# Changing a minibinder against an L,D-transpeptidase domain

The target was an L,D-TPase catalytic domain-containing protein from Alphaproteobacteria.

Target sequence: MVGSFAVVSYAADTRESERMLDQATRLEVTEPDSSARMDLSKQSLSKAVAAKLLPANARSLLRVRTKLRHGEYIWNDEGVPAGNISVFVDIRRQMISVFRGGHEIGTAVVVYGGEGHESPIGKFPIRSKYRDYHSRTYDAAMPHSMFLTNDGVAIHGNVMAAYRATKGCIGLPPEFAKLLFSVAHKGDIVEIAHSVEPGA

Starting binder: MSEIRELLQEVLDSEELTRAQKILIVAYVKMAAQLGELTYDNLAEFVDHVKSLDDDEAQELYEDMVSFAKENGLEDIRNQ

Computed backbone of the complex, before any changes:
Amino acid sequence: MVGSFAVVSYAADTRESERMLDQATRLEVTEPDSSARMDLSKQSLSKAVAAKLLPANARSLLRVRTKLRHGEYIWNDEGVPAGNISVFVDIRRQMISVFRGGHEIGTAVVVYGGEGHESPIGKFPIRSKYRDYHSRTYDAAMPHSMFLTNDGVAIHGNVMAAYRATKGCIGLPPEFAKLLFSVAHKGDIVEIAHSVEPGA
Amino acid sequence: MSEIRELLQEVLDSEELTRAQKILIVAYVKMAAQLGELTYDNLAEFVDHVKSLDDDEAQELYEDMVSFAKENGLEDIRNQ
Repeated sequence: MVGSFAVVSYAADTRESERMLDQATRLEVTEPDSSARMDLSKQSLSKAVAAKLLPANARSLLRVRTKLRHGEYIWNDEGVPAGNISVFVDIRRQMISVFRGGHEIGTAVVVYGGEGHESPIGKFPIRSKYRDYHSRTYDAAMPHSMFLTNDGVAIHGNVMAAYRATKGCIGLPPEFAKLLFSVAHKGDIVEIAHSVEPGA
Repeated sequence: MSEIRELLQEVLDSEELTRAQKILIVAYVKMAAQLGELTYDNLAEFVDHVKSLDDDEAQELYEDMVSFAKENGLEDIRNQ
């Protein structure tokens, strides 16, 4: 008897897709080679997109030596051709990915506002950028701010400023924010998603 | 790291800060350390900000910080 559809098509598939992404981030020996990234098969991408774990335009992911913690990031754009910058944020996993031409060039752990200050879900163009923004409400520097909405949702450095985020701001490690700021342009798309929970 | 400890000791020993203000600053230190953001300059700036708050404002900010830490999966910043 083939229970094939029960194996393939429900909550276990989401957990398996997330496990696949975790495998893509497995430990990497410190060797300088083309293995810095893992190419995505059509099948792997399709599953991850269905689970809202990756954007549809993803072509490769950075290999990550160990699971990233708060304040940690990876940035490596060596060998990646020039192309459009796009950003994907998964609120559930608290992860940001920066893609150039579909190739991941950066990833980090993010923080976001608490209850009542949830980040909006959707695709947002970067509307404005400020290298040295200061929030008067929180009396805090928000370096490398990239605003997504007219009502003040931003991605920015200084993760500590996000604890009072009024409109669902997303806090990045400071050096990651600086790197993203240096390559992103007004109009580049930031997609904010809530991936499907494993086993739900 | 010794200068951060000295500043924190100054805060705890201060007669000019209220109990609510001190509790808030300790919570900030716990949170900032977990986020990899604890520096002397960041702490000093936060201490200056807290001095401008009354106890109700300090309590409100403290509760926002606790909620933020919980939502982001940080270790509890309330317990001493």

Every structure and binding outcome described here was predicted by computation, and none was measured.

## Trial 1: Phe68→Asn/Glu71→Val

In the binder's fourth helix, Phe68 lay against the target's Val111, Ala162 and Tyr163, while Glu71 touched Gly114 and hydrogen-bonded through its backbone to Tyr112. Phe68→Asn/Glu71→Val was predicted to weaken binding, so the starting design remained the template, the best design so far and the basis for the next trial.

The variant could not be placed reliably on the target. A small amide is a poor substitute for a ring on a hydrophobic patch, and valine is unfavorable in helices, so either could have been responsible.

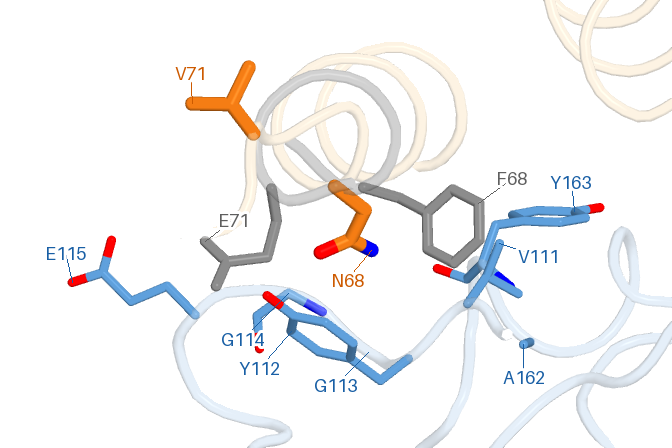
Phe68→Asn/Glu71→Val laid onto the earlier pose near the target's Val111, Gly114 and Tyr163, with old side chains gray, new ones orange and target residues blue. The close-ups each come from a single predicted structure, whose polar contacts are dashed; the text counts only contacts that most of the models share.

## Trial 2: Ser14→Asp/Asp64→Glu

The binder's Ser14, in a loop, had no consistent target contact, and Asp64, in helix 4, only grazed the target's Tyr163. Against the template, the pair was predicted to leave binding essentially unchanged, and it was dropped.

Asp14 stayed clear of the target and Glu64 still just brushed Tyr163, as expected of peripheral positions. The bond from the binder's Glu71 to Tyr112 disappeared at no evident cost.

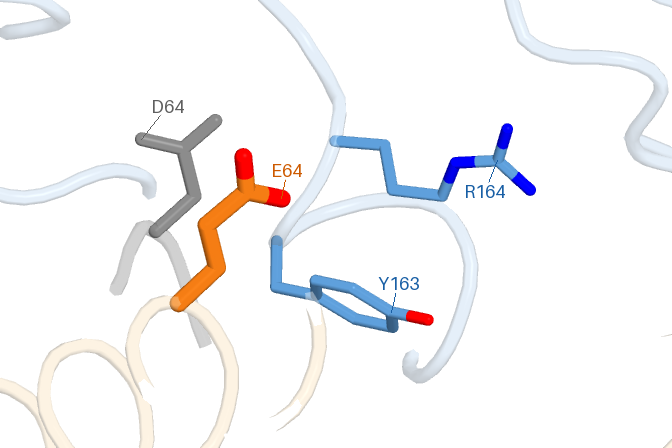
Asp64→Glu beside the target's Tyr163 and Arg164.

## Trial 3: Leu35→Val/Glu37→Phe

Leu35, in binder helix 2, touched the target's His70 and Val159, and Glu37, in the following loop, touched Val159 and Pro174. These changes had a neutral influence on modelled binding, and the template stood.

Val35 kept leucine's partners and added Met160, while Phe37 extended to Asn158 and Met160. The broader contact brought no clear benefit, though opposing effects could have cancelled.

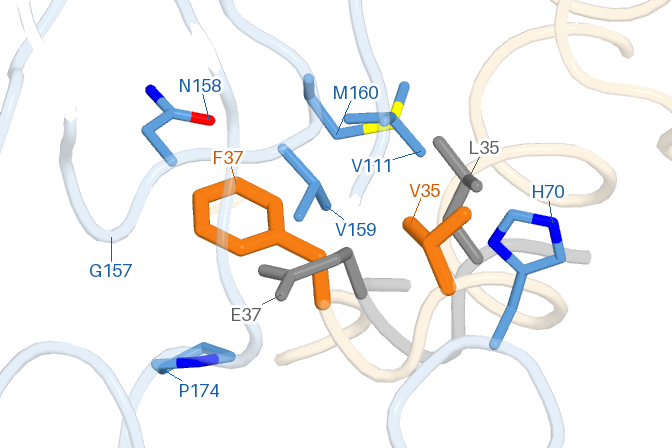
Leu35→Val/Glu37→Phe among the target's His70, Val159, Met160 and Pro174.

## Trial 4: Asn72→Tyr

Asn72, in binder helix 4, rested on the target's Val111. Its backbone hydrogen-bonded to His70, and its side chain to Gln94 and the Tyr112 backbone. Relative to the template, tyrosine made the predicted interaction weaker and was discarded.

No dependable pose emerged. A compact amide can donate and accept hydrogen bonds at close range, and the bulky ring probably could neither fit nor reproduce them.

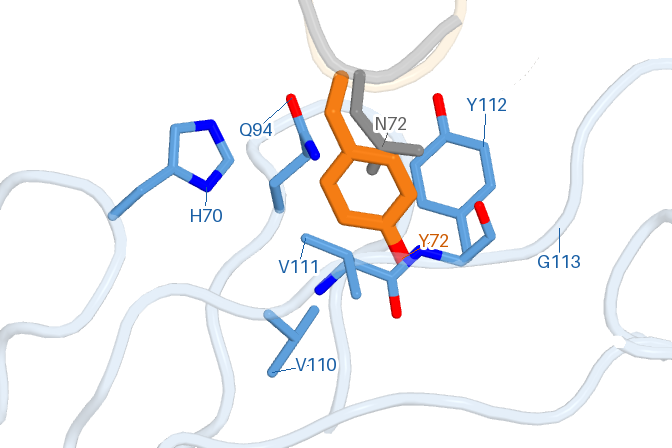
Asn72→Tyr laid onto the earlier pose near the target's His70, Gln94, Val111 and Tyr112.

## Trial 5: Leu35→Ile

The binder's Leu35, lying against the target's His70 and Val159, was now changed alone. The prediction was no appreciable change in binding, and leucine stayed.

Ile35 kept Val159 and traded His70 for Met160, while the binder's Glu37 gained a hydrogen bond to the Met160 backbone. The site seemed to tolerate different branched aliphatic side chains.

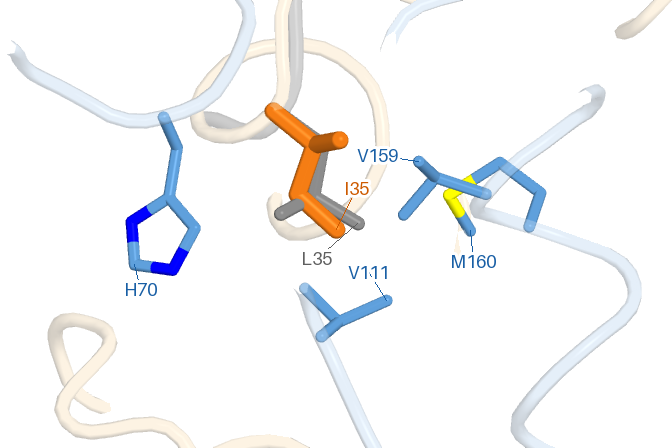
Leu35→Ile with the target's His70, Val111, Val159 and Met160.

## Trial 6: Gly36→Arg/Leu61→Arg

Gly36, in the binder loop after helix 2, made no lasting target contact, and Leu61, in helix 4, leaned on the target's Tyr163. Computed binding moved upward, and this variant became the template.

Arg36 reached His70 and Gly71, despite the like charge of the target's Arg69 nearby, and Arg61 made a backbone hydrogen bond to Tyr163. The binder's Glu45 also formed a salt bridge with the target's Arg164, against which binder residues Phe46 and His49 now settled. The wider interface plausibly helped, but neither arginine could be credited alone.

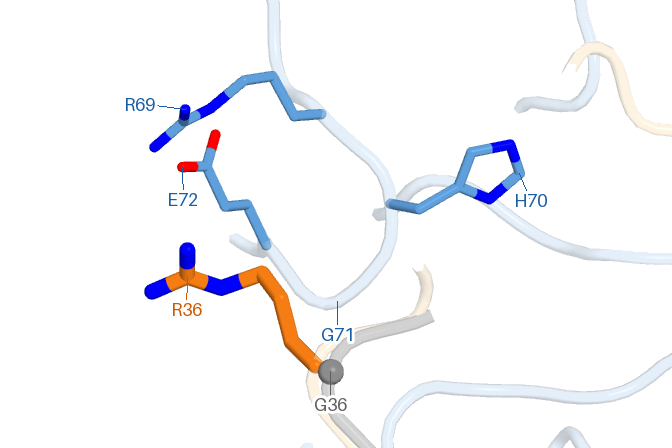
Gly36→Arg beside the target's Arg69, His70, Gly71 and Glu72.

## Trial 7: Arg36→Glu/Leu74→Asp

The binder's Arg36 touched the target's His70 and Gly71 near Arg69, and Leu74, in the loop after helix 4, also covered His70. The pair greatly weakened predicted binding and was rejected.

The complex could no longer be modelled with confidence. Glutamate might have suited Arg69, but the target's acidic Glu72 was also close, and Asp74 put a charge where leucine had been. Disturbing both of these contacts with His70 may have been too much.

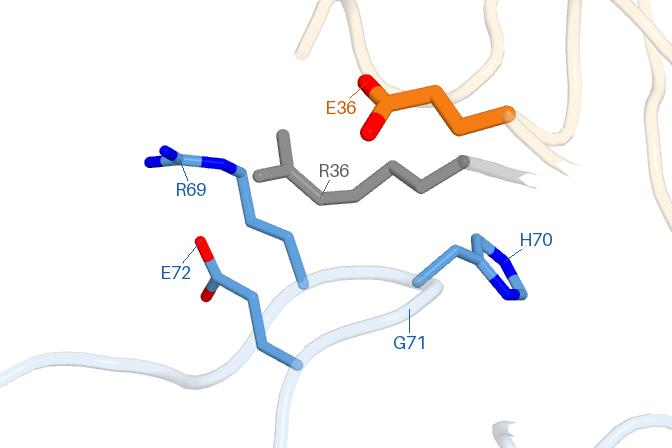
Arg36→Glu with the target's Arg69, His70, Gly71 and Glu72.

## Trial 8: Glu37→Gln

In this template, the binder's Glu37 hydrogen-bonded to the target backbone from Asn158 to Met160 and touched Asn158, Val159 and Pro174. Glutamine was predicted to leave the binder about as good as before and was not adopted.

Gln37 lay on Val159, Met160 and Pro174 without those bonds, and the binder's Leu35 gained Met160. Binder residues Glu45, Phe46 and His49 all let go of Arg164, suggesting that neither those contacts nor the charge at 37 was essential.

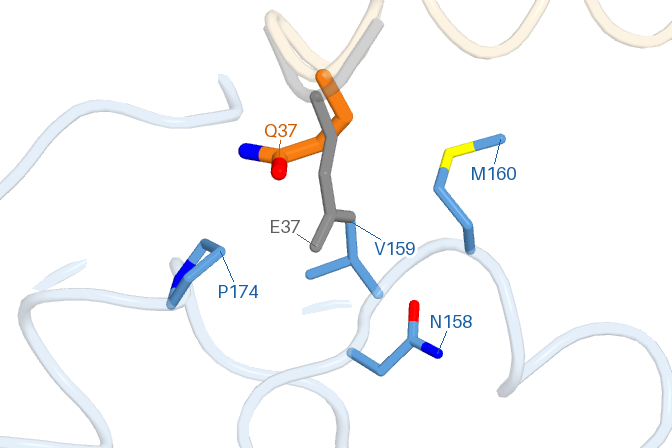
Glu37→Gln against the target's Asn158, Val159, Met160 and Pro174.

## Trial 9: His49→Lys/Glu71→Asp

His49, in binder helix 3, hydrogen-bonded to the target's Asp139 and touched Arg164. The binder's Glu71 sat on Gly114, close to the similarly charged Glu115. The two changes favored binding in the prediction and were carried forward.

Lys49 bonded to the Asp139 backbone. Asp71 kept Gly114, bonded to the Glu115 backbone and restored the backbone bond to Tyr112. The binder's Glu45 and Phe46 left Arg164, and Phe68 left Gly113. The shorter acid may have fitted this glycine-rich loop better, although lysine near an aspartate could equally have contributed.

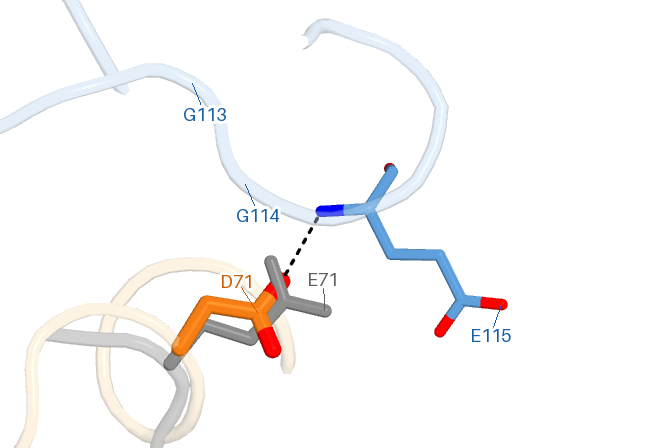
Glu71→Asp beside the target's Gly113, Gly114 and Glu115.

## Trial 10: Asp71→Pro

The binder's Asp71 held the target loop at Tyr112, Gly114 and Glu115. Relative to the template, proline made the modelled interaction much weaker, and aspartate stayed.

No convincing pose was found. Proline lacks both a backbone NH and a polar side chain, and it probably distorted helix 4 right beside the binder's Asn72.

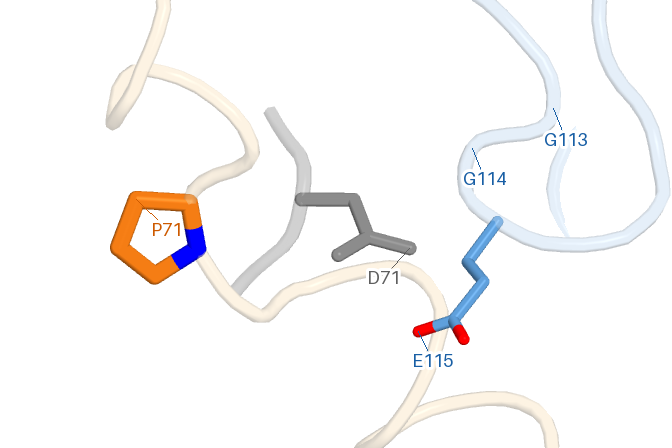
Asp71→Pro laid onto the earlier pose by the target's Gly113, Gly114 and Glu115.

## Trial 11: Glu37→Tyr

The binder's Glu37 now touched the target's Asn158, Val159 and Pro174 and bonded to the Val159 backbone. Tyrosine gave a better predicted binder, which became the template.

The pose shifted, with Tyr37 hydrogen-bonding to Asn158 and covering Asn158, Val159, Met160 and Pro174. Phenylalanine had reached the same residues without a gain, so the hydroxyl may have mattered, though that trial had another template and a second change.

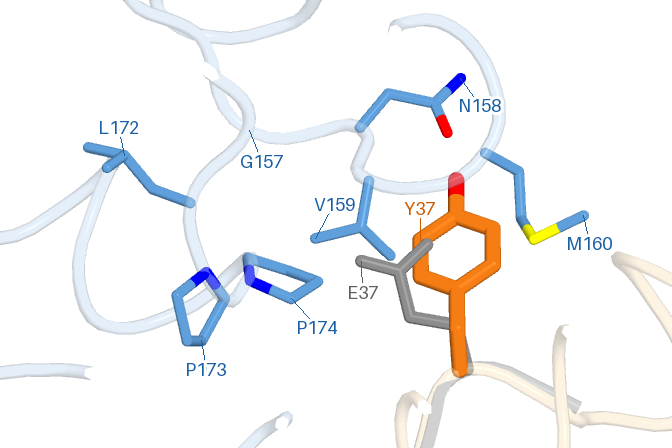
Glu37→Tyr among the target's Asn158, Val159, Met160 and Pro174.

## Trial 12: Tyr28→Trp/Asn72→Leu

Tyr28, in binder helix 2, rested on the target's Met160, and the binder's Asn72 still bonded to His70, Gln94 and Tyr112. Computed binding moved sharply downward, and the template was retained.

The binder landed elsewhere, with Trp28 bonded to the target's Glu197 and Leu72 among Leu40, Ser41, Ser44, Leu45, Ala48 and Leu54. Losing the amide at 72 was a likely cause, given the tyrosine result there, but Trp28 was never tested alone.

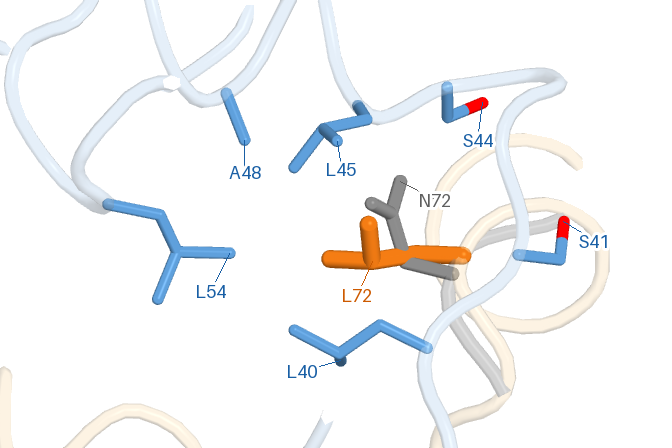
Asn72→Leu, with the old binder laid onto the new pose, near the target's Leu40, Ser41, Leu45 and Leu54.

## Trial 13: Leu35→Met/Lys49→Arg

The binder's Leu35 touched the target's His70 and Val159, and Lys49 bonded to the Asp139 backbone. The pair was predicted to weaken binding and was set aside.

Met35 exchanged His70 for Val111, Arg49 added a salt bridge to Asp139, and the binder's Arg61 touched Arg164. However, the binder's Met31 lost Tyr163, Asp71 lost its bond to Tyr112, and Asn72 no longer packed against that residue. Loosening at Tyr112 may have outweighed the new salt bridge.

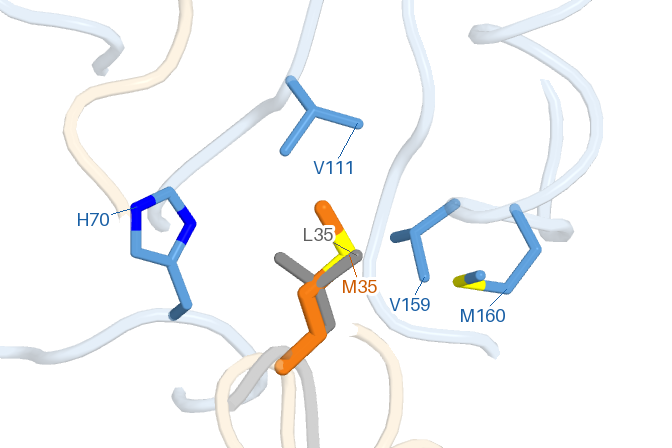
Leu35→Met with the target's His70, Val111, Val159 and Met160.

## Trial 14: Arg61→Trp/Phe68→Leu

The binder's Arg61 lay near the target's positively charged Arg164, and Phe68 covered Val111, Ala162 and Tyr163. Against the template, predicted binding was about the same, so neither change was kept.

Trp61 lay on Tyr163 and Arg164, and Leu68 preserved phenylalanine's partners. The binder's Met65 gained Met160, while Met31 lost Tyr163. Position 68 apparently needed hydrophobic bulk more than a ring, unless Trp61 masked a loss.

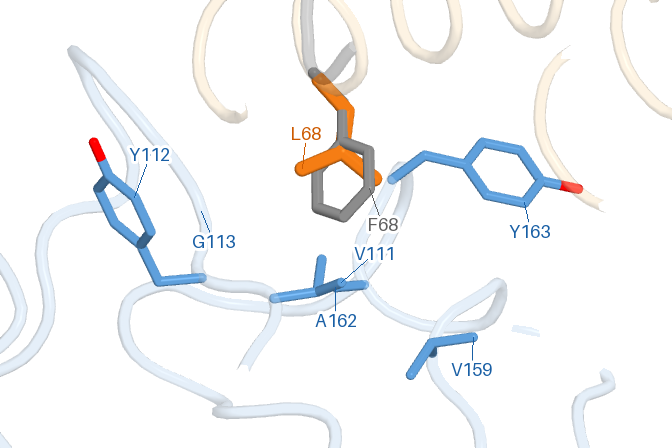
Phe68→Leu against the target's Val111, Ala162 and Tyr163.

## Trial 15: Ala32→Gly/Tyr37→Gln

Ala32, in binder helix 2, touched the target's Met160, and Tyr37 spanned Asn158 to Met160 and Pro174, hydrogen-bonding to Asn158. The changes favored modelled binding and were kept.

Gly32 scarcely reached Met160, and Gln37 retained Val159, Met160 and Pro174. The binder's Arg36 lost Gly71 and a salt bridge to the target's Glu72. Meanwhile, the binder's Lys49 gave up its bond to the Asp139 backbone, and it and Arg61 both formed salt bridges with that aspartate. Smaller side chains may have let the binder settle toward Asp139, but the local contacts did not explain the gain, and Gln37 alone had been neutral in an earlier template.

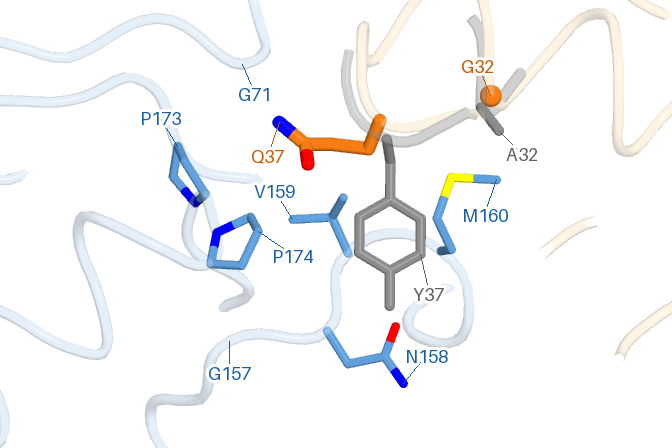
Ala32→Gly/Tyr37→Gln near the target's Asn158, Val159, Met160 and Pro174.

## The final design

The best design overall came from trial 15 and carried Ala32→Gly/Gly36→Arg/Glu37→Gln/His49→Lys/Leu61→Arg/Glu71→Asp. It was predicted to bind far better than the starting design, with a confidently modelled interface.

Final binder: MSEIRELLQEVLDSEELTRAQKILIVAYVKMGAQLRQLTYDNLAEFVDKVKSLDDDEAQERYEDMVSFAKDNGLEDIRNQ

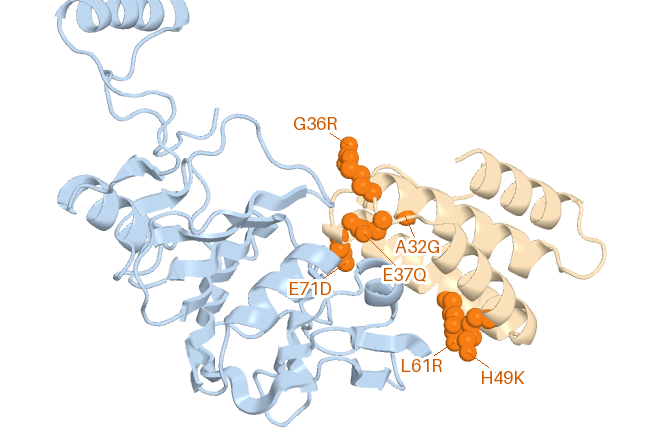
The final complex, with the target pale blue, the binder pale orange and the side chains that differ from the start shown as orange spheres.

## What this target wants

The predictions favor a hydrophobic center, with binder residues Tyr28, Met31, Leu35, Met65 and Phe68 covering the target's Val111, Val159, Met160, Ala162 and Tyr163, and Leu35 and Leu74 against His70. Branched aliphatic residues suit binder position 35, and phenylalanine or perhaps leucine suits 68.

Beside that center, they favor small polar side chains on the binder: Asn72 bonding to the target's Gln94 and Tyr112, and Asp71 against the Gly114–Glu115 loop. At the edges, they favor the binder's Lys49 and Arg61 facing Asp139, and Arg36 beside His70, although each arrived with another change. Binder position 37, over Val159 and Pro174, is permissive, with tyrosine or glutamine favored depending on context.

The predictions argue most directly against proline at binder position 71 and tyrosine at 72. From paired changes alone, they also discourage leucine at 72 with tryptophan at 28, acids at 36 and 74, asparagine at 68 with valine at 71, and methionine at 35 with arginine at 49.